# Design review: a minibinder for arylformamidase

Target, arylformamidase from Actinomycetes: MNTGTDPLPDPGADRETRDRAYLPGATISPDPFLREYARLSAEARRVLPWREIAYGPGDHERAHFFPAAPGAPLLVFVHGGYWQELGPAESAFAARDVVARGAAFAALGYGLAPRHRLDEIVAQVRRGVGRLCRDAEALGVDGRRVVLAGHSAGAQLVAMCLSSRPEAARIRAAVLISGLYELEPLLHTSVGPAIRLDPEEAARNSPVRALRAGMPPLLAVRGGDEPTGFADQQDLLVAAARAAGVEIAEMVVPGRNHFDLPLGLGDPSDPLGREVLARLAAPPGTARRTTGRAGTAA

Starting binder: KKKLKEEIEKRAKLFLKAFKSLFKKYRKKRKKNKDGGNDGDNNEKNLKARKKFIRVMLRLLRYFFDFLEEELEEEEEEE

Structure prediction before any mutation:
């Protein structure tokens, strides 16, 4: 039976309406931004030390790791693409900014749908995050200062890492950018069939359903110009996290769309970058309680 | 038993706090709609805001009940 809040699904026109709410490419071409992601990522690999880490047996179970000074904090970034596109090669676009500010950076790849089911993708990302945390000393990273960031589908994957798993205990904070947290609505969009999503898999992989006290502090961020589905998702996450005793702050960046927002990830002059860099800089072992200050950076 | 009661009470307090926060946001949106438009547009916007508020509340209740079921199962396994 329908597990959402809507008593009845709308007819076929409702699918097109739901696609517009959840498909950012319907109103703005993603191509220039994806090219910029790739360009900046290639530039980072050309000018910074880096290496590929194989964190699991699959071809896509790779991370591109960019070191900083010994004992630096680490930002792990998990890309979007509706679980179907991109990889670490296009996802290091913030590496120069982050390394210039004294933190190591990892772009985490994962297997893609439809070849991989969402359950498997979540397991891979948990494995990758866990490997980077366990190997922190060997990587020259302060393992007490690992921050996760995820964009779009990647935000869902980051949130799934934090749901009372051993990896959650090793994570200082998470920044969830333009994310998806309750997946039930996707069953009624073109995304659901494309990733072979069924209602049970959607429920298992909706992080809002697994929120628990003891998770690290969260920051939820979105652009003001994003499709309405992403606003609804962020509102639900914030409400659900507070109801579950999870510390969460929220931010909306005016004038930003789904694709240009993460470009500011490590930029100290960008509202998103400021929040990410602040979380990387915090002293180990003493996470400060946020007071809702995030999102007031105008 | 004492652990379960404490967790239920804590989650219930958090749920009520989340409800109050959502209601405050709903009131702010309703007030903004009133200030910014004619009566016909305001009525449609207010109905939409109320439906969204109710939908979020229903999801939070679902998640709270899921929490209770999970806690009960964990307690039974410990016994």
């Amino acid at each position: 039976m329908n597990t959402g809040t809507d008593p009845l699904p709308d007819p076929g026109a409702d699918r097109e309406t739901r696609d517009r709410a959840y498909l950012p490419g319907a109103t703005i071409s993603p191509d220039p931004f994806l090219r910029e992601y790739a360009r900046l990522s290639a530039e980072a690999r050309r000018v910074l030390p880096w290496r590929e880490i194989a964190y699991g047996p699959g071809d896509h179970e790779r991370a591109h790791f960019f070191p900083a000074a010994p004992g630096a904090p680490l930002l792990v970034f998990v890309h979007g693409g509706y679980w179907q596109e991109l990889g670490p090669a296009e996802s290091a676009f913030a590496a120069r900014d982050v390394v210039a500010r004294g933190a190591a950076f990892a772009a985490l790849g994962y297997g893609l749908a439809p070849r991989h089911r969402l359950d498997e993708i979540v397991a891979q990302v948990r494995r990758g995050v866990g490997r980077l945390c366990r190997d922190a000393e060997a990587l020259g990273v302060d393992g007490r200062r690992v921050v996760l960031a995820g964009h779009s589908a990647g935000a869902q994957l980051v949130a799934m890492c934090l749901s009372s798993r051993p990896e959650a205990a090793r994570i200082r904070a998470a920044v969830l950018i333009s994310g998806l947290y309750e997946l039930e609505p996707l069953l009624h969009t073109s995304v659901g069939p494309a990733i072979r999503l069924d209602p049970e898999e959607a429920a298992r992989n909706s992080p809002v359903r697994a929120l628990r006290a003891g998770m690290p502090p969260l920051l939820a961020v979105r652009g003001g110009d994003e499709p309405t589905g992403f606003a609804d998702q962020q509102d639900l996450l914030v409400a659900a996290a507070r109801a579950a005793g999870v510390e969460i702050a929220e931010m909306v960046v005016p004038g930003r769309n789904h694709f240009d927002l993460p470009l500011g990830l490590g930029d100290p002059s960008d509202p998103l970058g400021r929040e990410v860099l602040a979380r990387l800089a915090a002293p180990p072992g003493t996470a400060r309680r946020t007071t809702g200050r995030a999102g007031t950076a105008a | 038993k004492k652990k379960l009661k404490e967790e239920i009470e804590k989650r219930a307090k958090l749920f009520l706090k989340a409800f109050k926060s959502l209601f405050k946001k709903y009131r702010k949106k309703r007030k903004k709609n009133k200030d910014g438009g004619n009566d016909g547009d305001n009525n449609e916007k207010n109905l939409k805001a109320r439906k969204k508020f109710i939908r979020v509340m229903l999801r939070l209740l679902r998640y709270f009940f899921d929490f209770l079921e999970e806690e009960l199962e964990e307690e039974e396994e410990e016994e």

Every binding outcome here is computed from predicted structures, and nothing is measured.

## Helix 1 at target Ala243, helix 2 at target Glu182

In trial 1, the predicted outcome of the binder mutations Leu14→Glu and Ala18→Asn is a loss of binding. Both original residues, on helix 1, rest against target Ala243. Glu14 keeps only the neighboring contact with Gly245, while Asn18 hydrogen-bonds to the target's Ala239 backbone. Binder Lys25 also loses its salt bridge to target Glu250. Polar groups may be costly to bury against this alanine-rich surface, and the starting binder remains the working design.

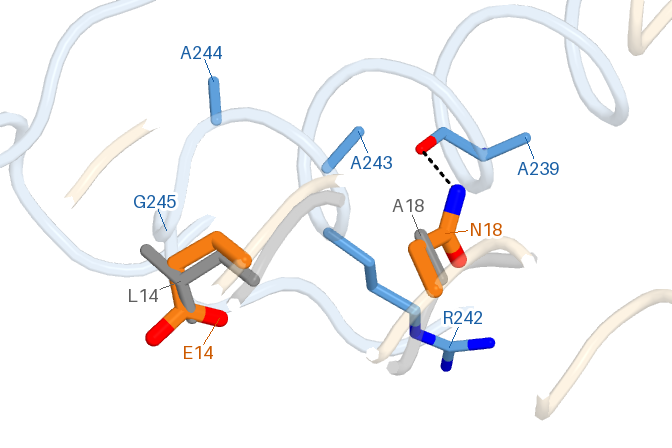
Leu14→Glu and Ala18→Asn near target Ala239, Ala243 and Gly245, with old side chains gray, new ones orange and target residues blue. Each close-up shows one of several predicted models, with close polar atoms joined by dashes; the text goes by what most predictions agree on, which may be fewer bonds.

In trial 2, Arg11→Tyr with Arg59→Val is predicted to hurt binding badly. Arg11 had hydrogen-bonded to the target's Ala243 backbone, while Arg59, on helix 2, paired with target Glu182 and Glu184 and lay against Leu236. The variant cannot be placed reliably on the target, so there are no new contacts to explain the loss.

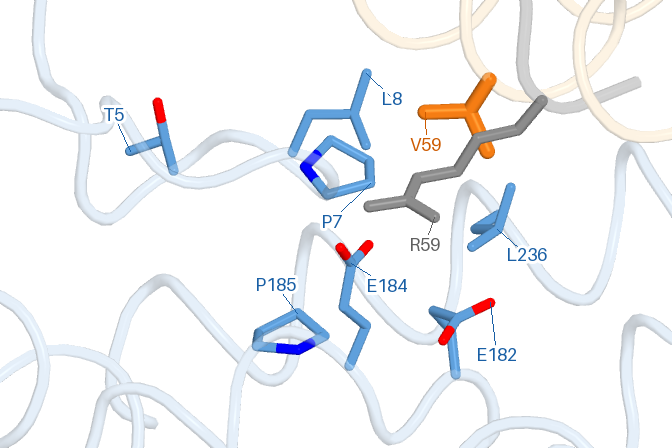
Arg59→Val beside target Glu182, Glu184, Pro185 and Leu236.

Introduced in trial 3, Arg11→Ile and Leu14→Gln are a large setback for modelled binding. Ile11 gives up the arginine's backbone hydrogen bond and finds no lasting partner, while Gln14 still covers target Ala243 and Gly245. The lost bond may matter, as may a polar amide sitting where leucine offered only hydrocarbon.

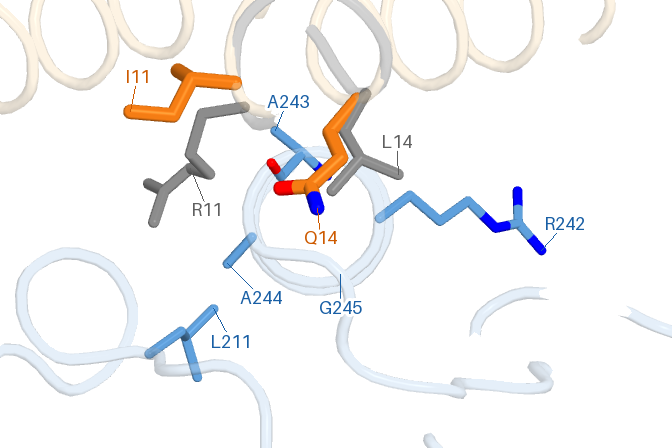
Leu14→Gln and Arg11→Ile near target Leu211, Ala243, Ala244 and Gly245.

Trial 4, Leu14→Trp with Tyr63→Phe, brings no real change in predicted binding and is not kept. The binder shifts, and Trp14 spreads over target Ala240, Ala243 and Ala244, hydrogen-bonding to the Ala240 backbone. On helix 2, Phe63 lacks the hydroxyl that bonded to target Glu182 but now reaches Leu236. Binder Arg11 again loses its backbone bond, suggesting that other contacts can replace it.

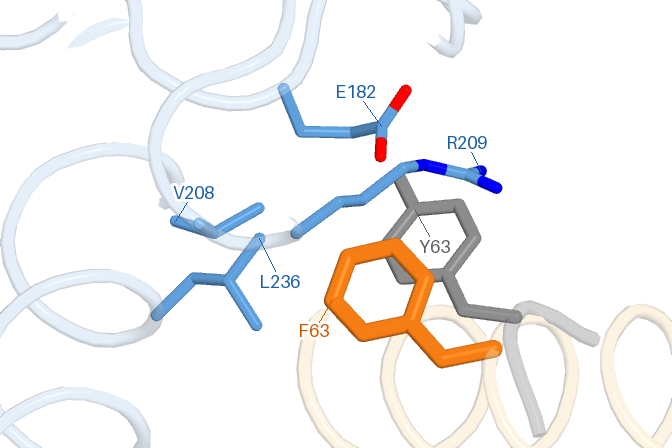
Tyr63→Phe among target Glu182, Val208, Arg209 and Leu236, with the old binder laid onto the new pose.

## Around target Asp232, Asp235 and Ala239

In trial 5, Arg30→Leu with Lys52→Arg is predicted to help binding, and both enter the working design. Position 30 has no stable contact either way. Arg52, on helix 2, keeps the lysine's salt bridges to target Asp232 and Asp235 and adds packing against Ala231, despite the target's positive Arg222 nearby. As the binder resettles, its Arg55 also pairs with Asp232. Arginine's broad guanidinium group plausibly suits the two carboxylates, though neither mutation is tested alone.

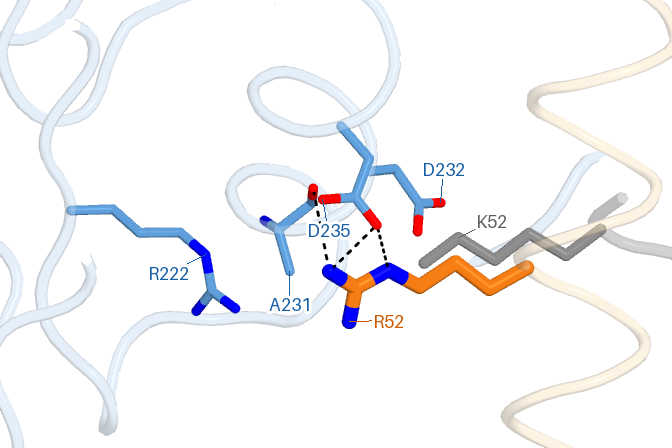
Lys52→Arg beside target Arg222, Ala231, Asp232 and Asp235.

In trial 6, Arg52→Ala and Leu60→Ser set computed binding back. Alanine forfeits both salt bridges and only grazes target Asp232. Further along helix 2, Leu60 had covered target Ala239 and Ala240, whereas the small, polar serine hardly reaches the surface. Lost charge pairing, lost nonpolar packing or both could be responsible.

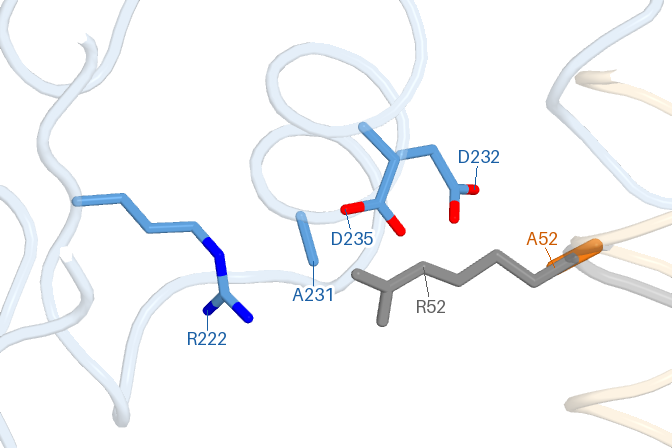
Arg52→Ala with target Arg222, Ala231, Asp232 and Asp235.

The expected outcome of trial 7, Ala18→Phe with Leu60→Lys, is a large loss of binding. Both original residues sit against target Ala239, one from each binder helix. No dependable complex emerges, so it is only an inference that the ring crowds a tight space or that lysine brings charge into a nonpolar one.

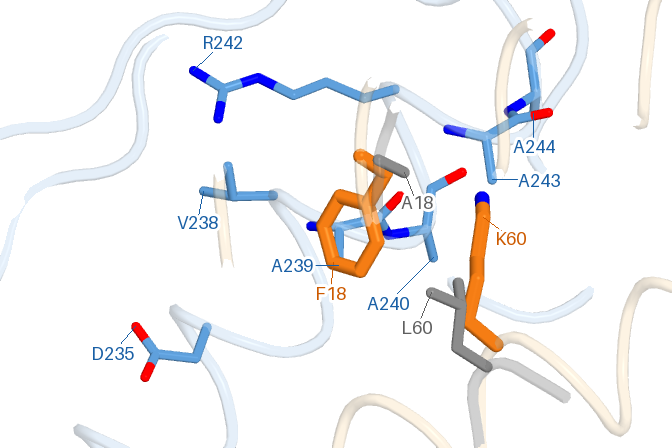
Leu60→Lys and Ala18→Phe near target Ala239, Ala240 and Ala243, with the variant laid onto the earlier design's pose.

## Target Leu236 and its neighbors

In trial 8, Leu14→Val with Arg59→Met helps modelled binding, and both are carried forward. Val14 keeps contact with target Ala243 as the binder shifts. Met59 gives up salt bridges to target Glu182 and Glu184, but retains packing against Glu182, Pro185 and Leu236 and adds Asp232. It also removes a positive charge from beside target Arg209. The site may value arginine's long aliphatic stem more than its charge, although Val14 could share the credit.

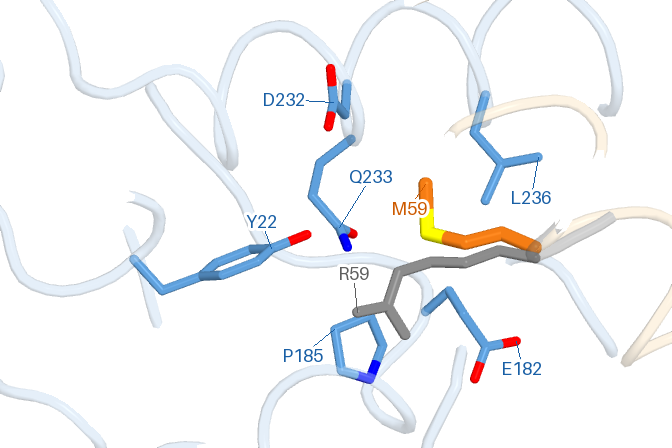
Arg59→Met among target Glu182, Pro185, Asp232 and Leu236, with the old binder laid onto the new pose.

Introduced in trial 9, Leu22→Asn and Arg50→Leu are a major predicted setback. Leu22, on helix 1, had been lying against target Asp235 and Ala239, while asparagine merely brushes Ala239. Binder Met59 also loses target Pro185. Position 50, on helix 2, has no persistent contact in either form, so lost packing at 22 is the likelier cause.

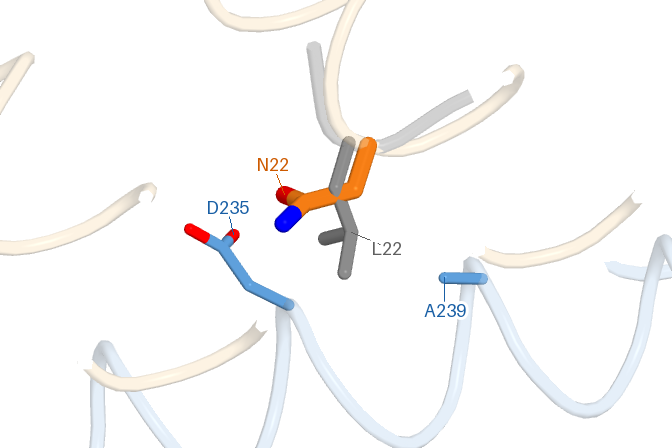
Leu22→Asn beside target Asp235 and Ala239.

Trial 10, Leu58→Ala with Tyr63→Ile, yields a gain in predicted binding, and both join the working design. Tyr63 had come to contact only target Arg209, with a hydrogen bond to its backbone. Ile63 trades that bond for packing across Glu182, Arg209 and Leu236. Ala58 just skims target Pro7, where leucine had no regular contact. A compact, branched side chain may fit better at 63, but the two effects are not separated.

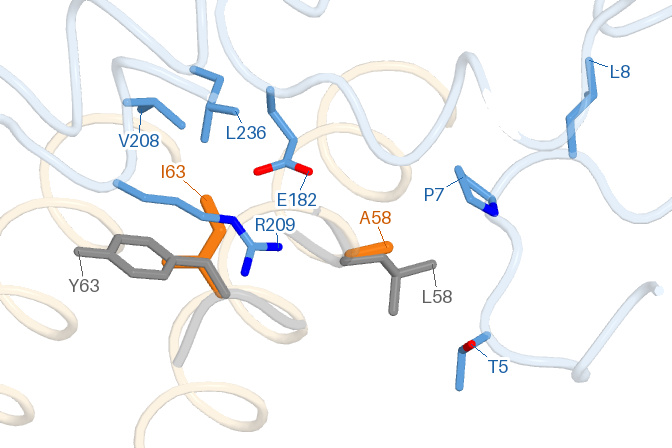
Tyr63→Ile and Leu58→Ala near target Pro7, Glu182, Arg209 and Leu236.

In trial 11, Met59→Ser with Leu60→Trp is expected to hurt binding. Serine reduces methionine's broad packing to a faint touch on target Leu236. Trp60 keeps Leu236 and adds Ala240, yet binder Ser21 loses target Ala239, and binder Arg52 its bridge to Asp232. Bulk at 60 apparently cannot make up for a gap at 59, and may itself disturb the fit.

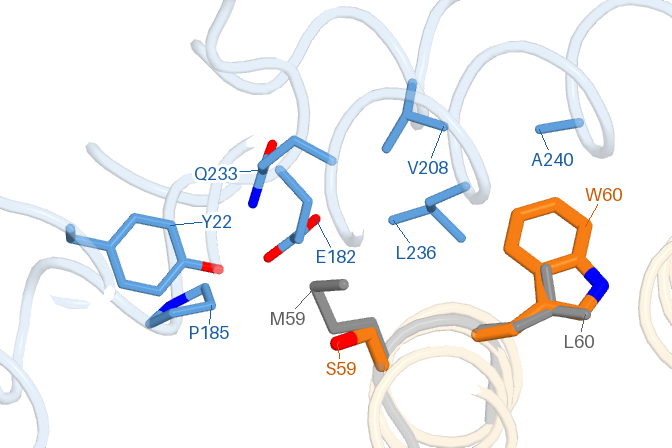
Met59→Ser and Leu60→Trp among target Glu182, Pro185, Leu236 and Ala240.

## The rim and the outer surface

In trial 12, Lys3→Glu and Ile54→Glu are a neutral change for computed binding and are not retained. Position 3, in the binder's N-terminal loop, engages the target in neither form. Glu54, on helix 2, loses only a glancing contact with target Pro7, which probably contributed little.

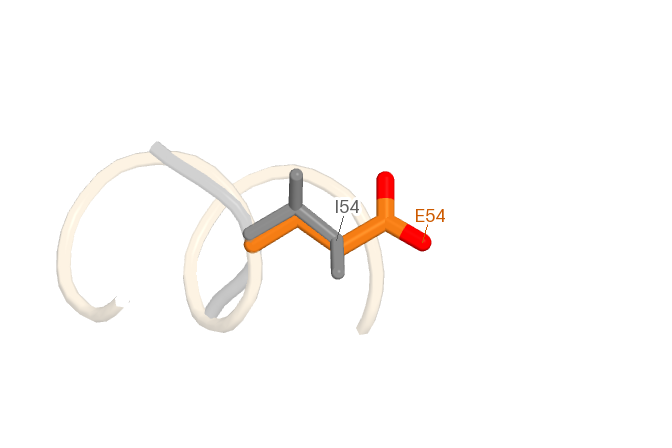
Ile54→Glu, with no target residue close enough to draw.

The outcome of trial 13, Val14→Leu with Ser21→Ile, is essentially unchanged predicted binding, so the working design stands. On helix 1, Ile21 extends serine's contact with target Ala239 to Arg242 and Ala243, while Leu14 meets Ala243 more loosely than valine did. These effects may cancel, or both may be small.

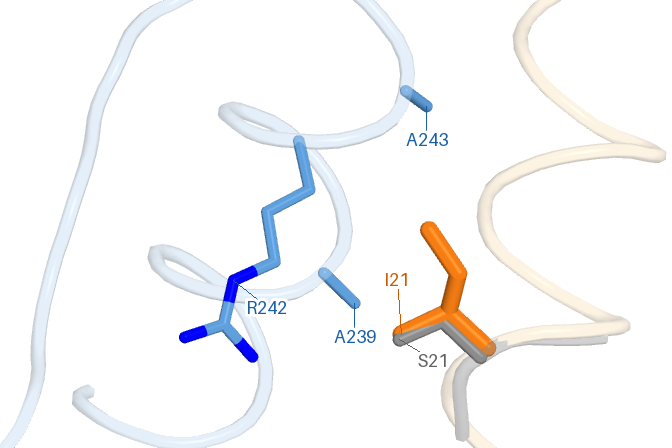
Ser21→Ile beside target Ala239, Arg242 and Ala243.

In trial 14, Leu68→Val with Glu78→Ala is neutral for modelled binding and is set aside. Both lie toward the far end of helix 2 and make no sustained target contact before or after, consistent with the result.

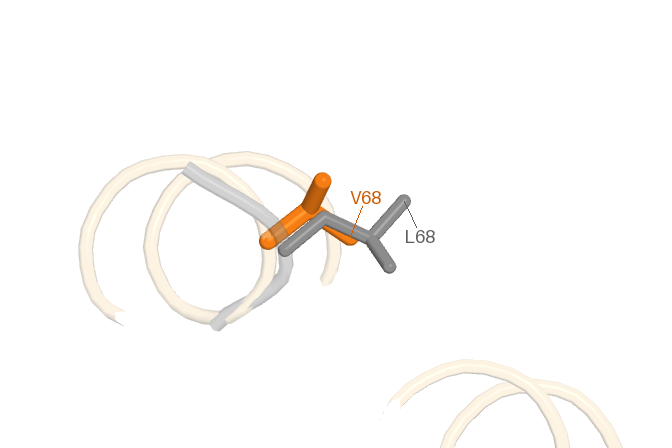
Leu68→Val, with no target residue near enough to show.

Introduced in trial 15, Lys17→Asp and Arg62→His leave predicted binding about the same and are not adopted. Asp17, on helix 1, still touches target Ala243 despite the reversed charge. His62, on helix 2, stays against target Glu184 without arginine's salt bridge, while binder Asp66 gains packing against target Arg209. Neither positive charge appears essential.

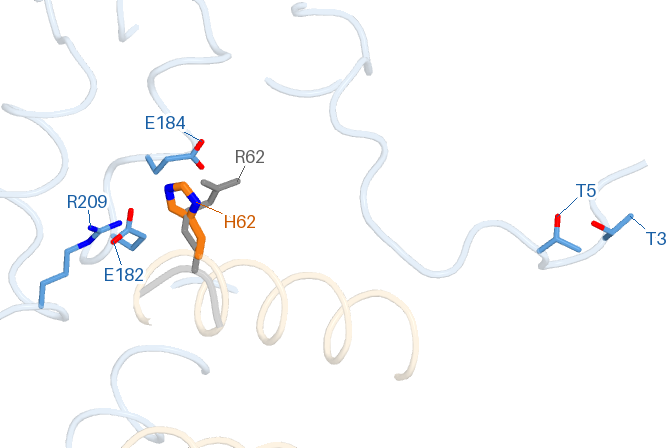
Arg62→His near target Glu182, Glu184 and Arg209.

## Both helices at target Asp235

In trial 16, the predicted outcome of Leu22→Arg and Arg52→Tyr is a large loss of binding. Leu22 had rested on target Asp235 and Ala239, and Arg52 had paired with Asp232 and Asp235. Tyrosine cannot supply that charge, and arginine may suit the leucine's site poorly, but the modelled placement is too uncertain to confirm either idea.

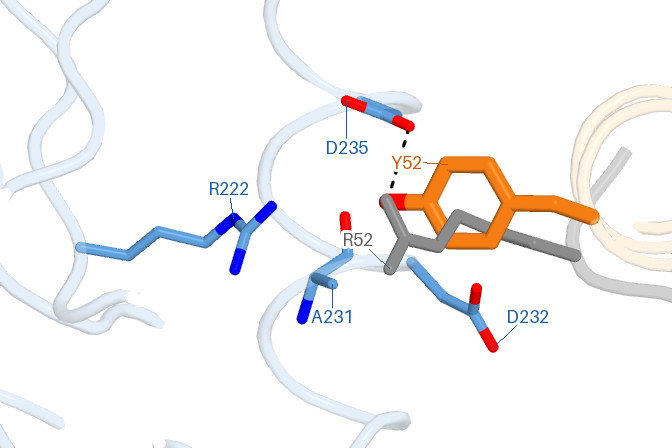
Arg52→Tyr beside target Arg222, Ala231, Asp232 and Asp235.

## The whole interface

The best design is the working design from trial 10, predicted to bind far better than the start and with a confidently modelled interface. It carries Leu14→Val, Arg30→Leu, Lys52→Arg, Leu58→Ala, Arg59→Met and Tyr63→Ile.

Final binder: KKKLKEEIEKRAKVFLKAFKSLFKKYRKKLKKNKDGGNDGDNNEKNLKARKRFIRVMAMLLRIFFDFLEEELEEEEEEE

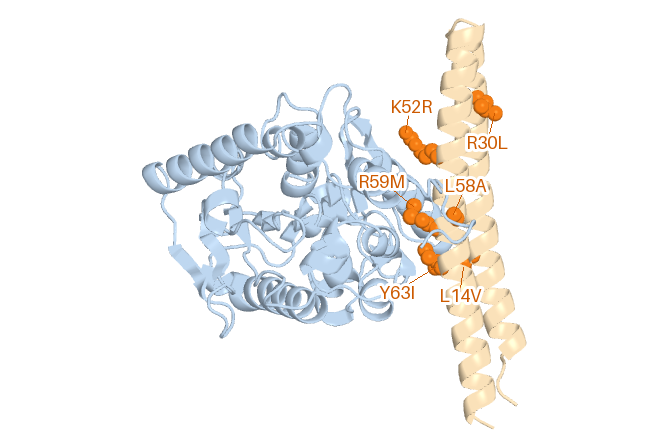
The final complex, with the target pale blue, the binder pale orange and side chains that differ from the start as orange spheres.

The predictions favor a nonpolar center flanked by salt bridges, though every preference is inferred from paired mutations. On binder helix 2, Val56, Met59, Leu60 and Ile63 surround target Leu236, with a long, uncharged side chain favored at 59, leucine at 60 and a branched aliphatic one at 63. On helix 1, a hydrophobic residue at 14, a small one at 18 and leucine at 22 follow the target helix from Ala243 to Asp235.

Positive charge is favored opposite the target's aspartates. Binder Arg52 pairs with Asp232 and Asp235, Arg55 with Asp232, and Lys25 with Asp235 and Glu250. At the other edge, binder Asp66 pairs with target Arg209.

The predictions argue against glutamate or glutamine at binder position 14, larger residues at 18, polar or charged ones at 22, removing the charge at 52, shortening 59, and serine, lysine or tryptophan at 60. They show little to gain from the mutations tried at 3, 17, 21, 54, 62, 68 and 78.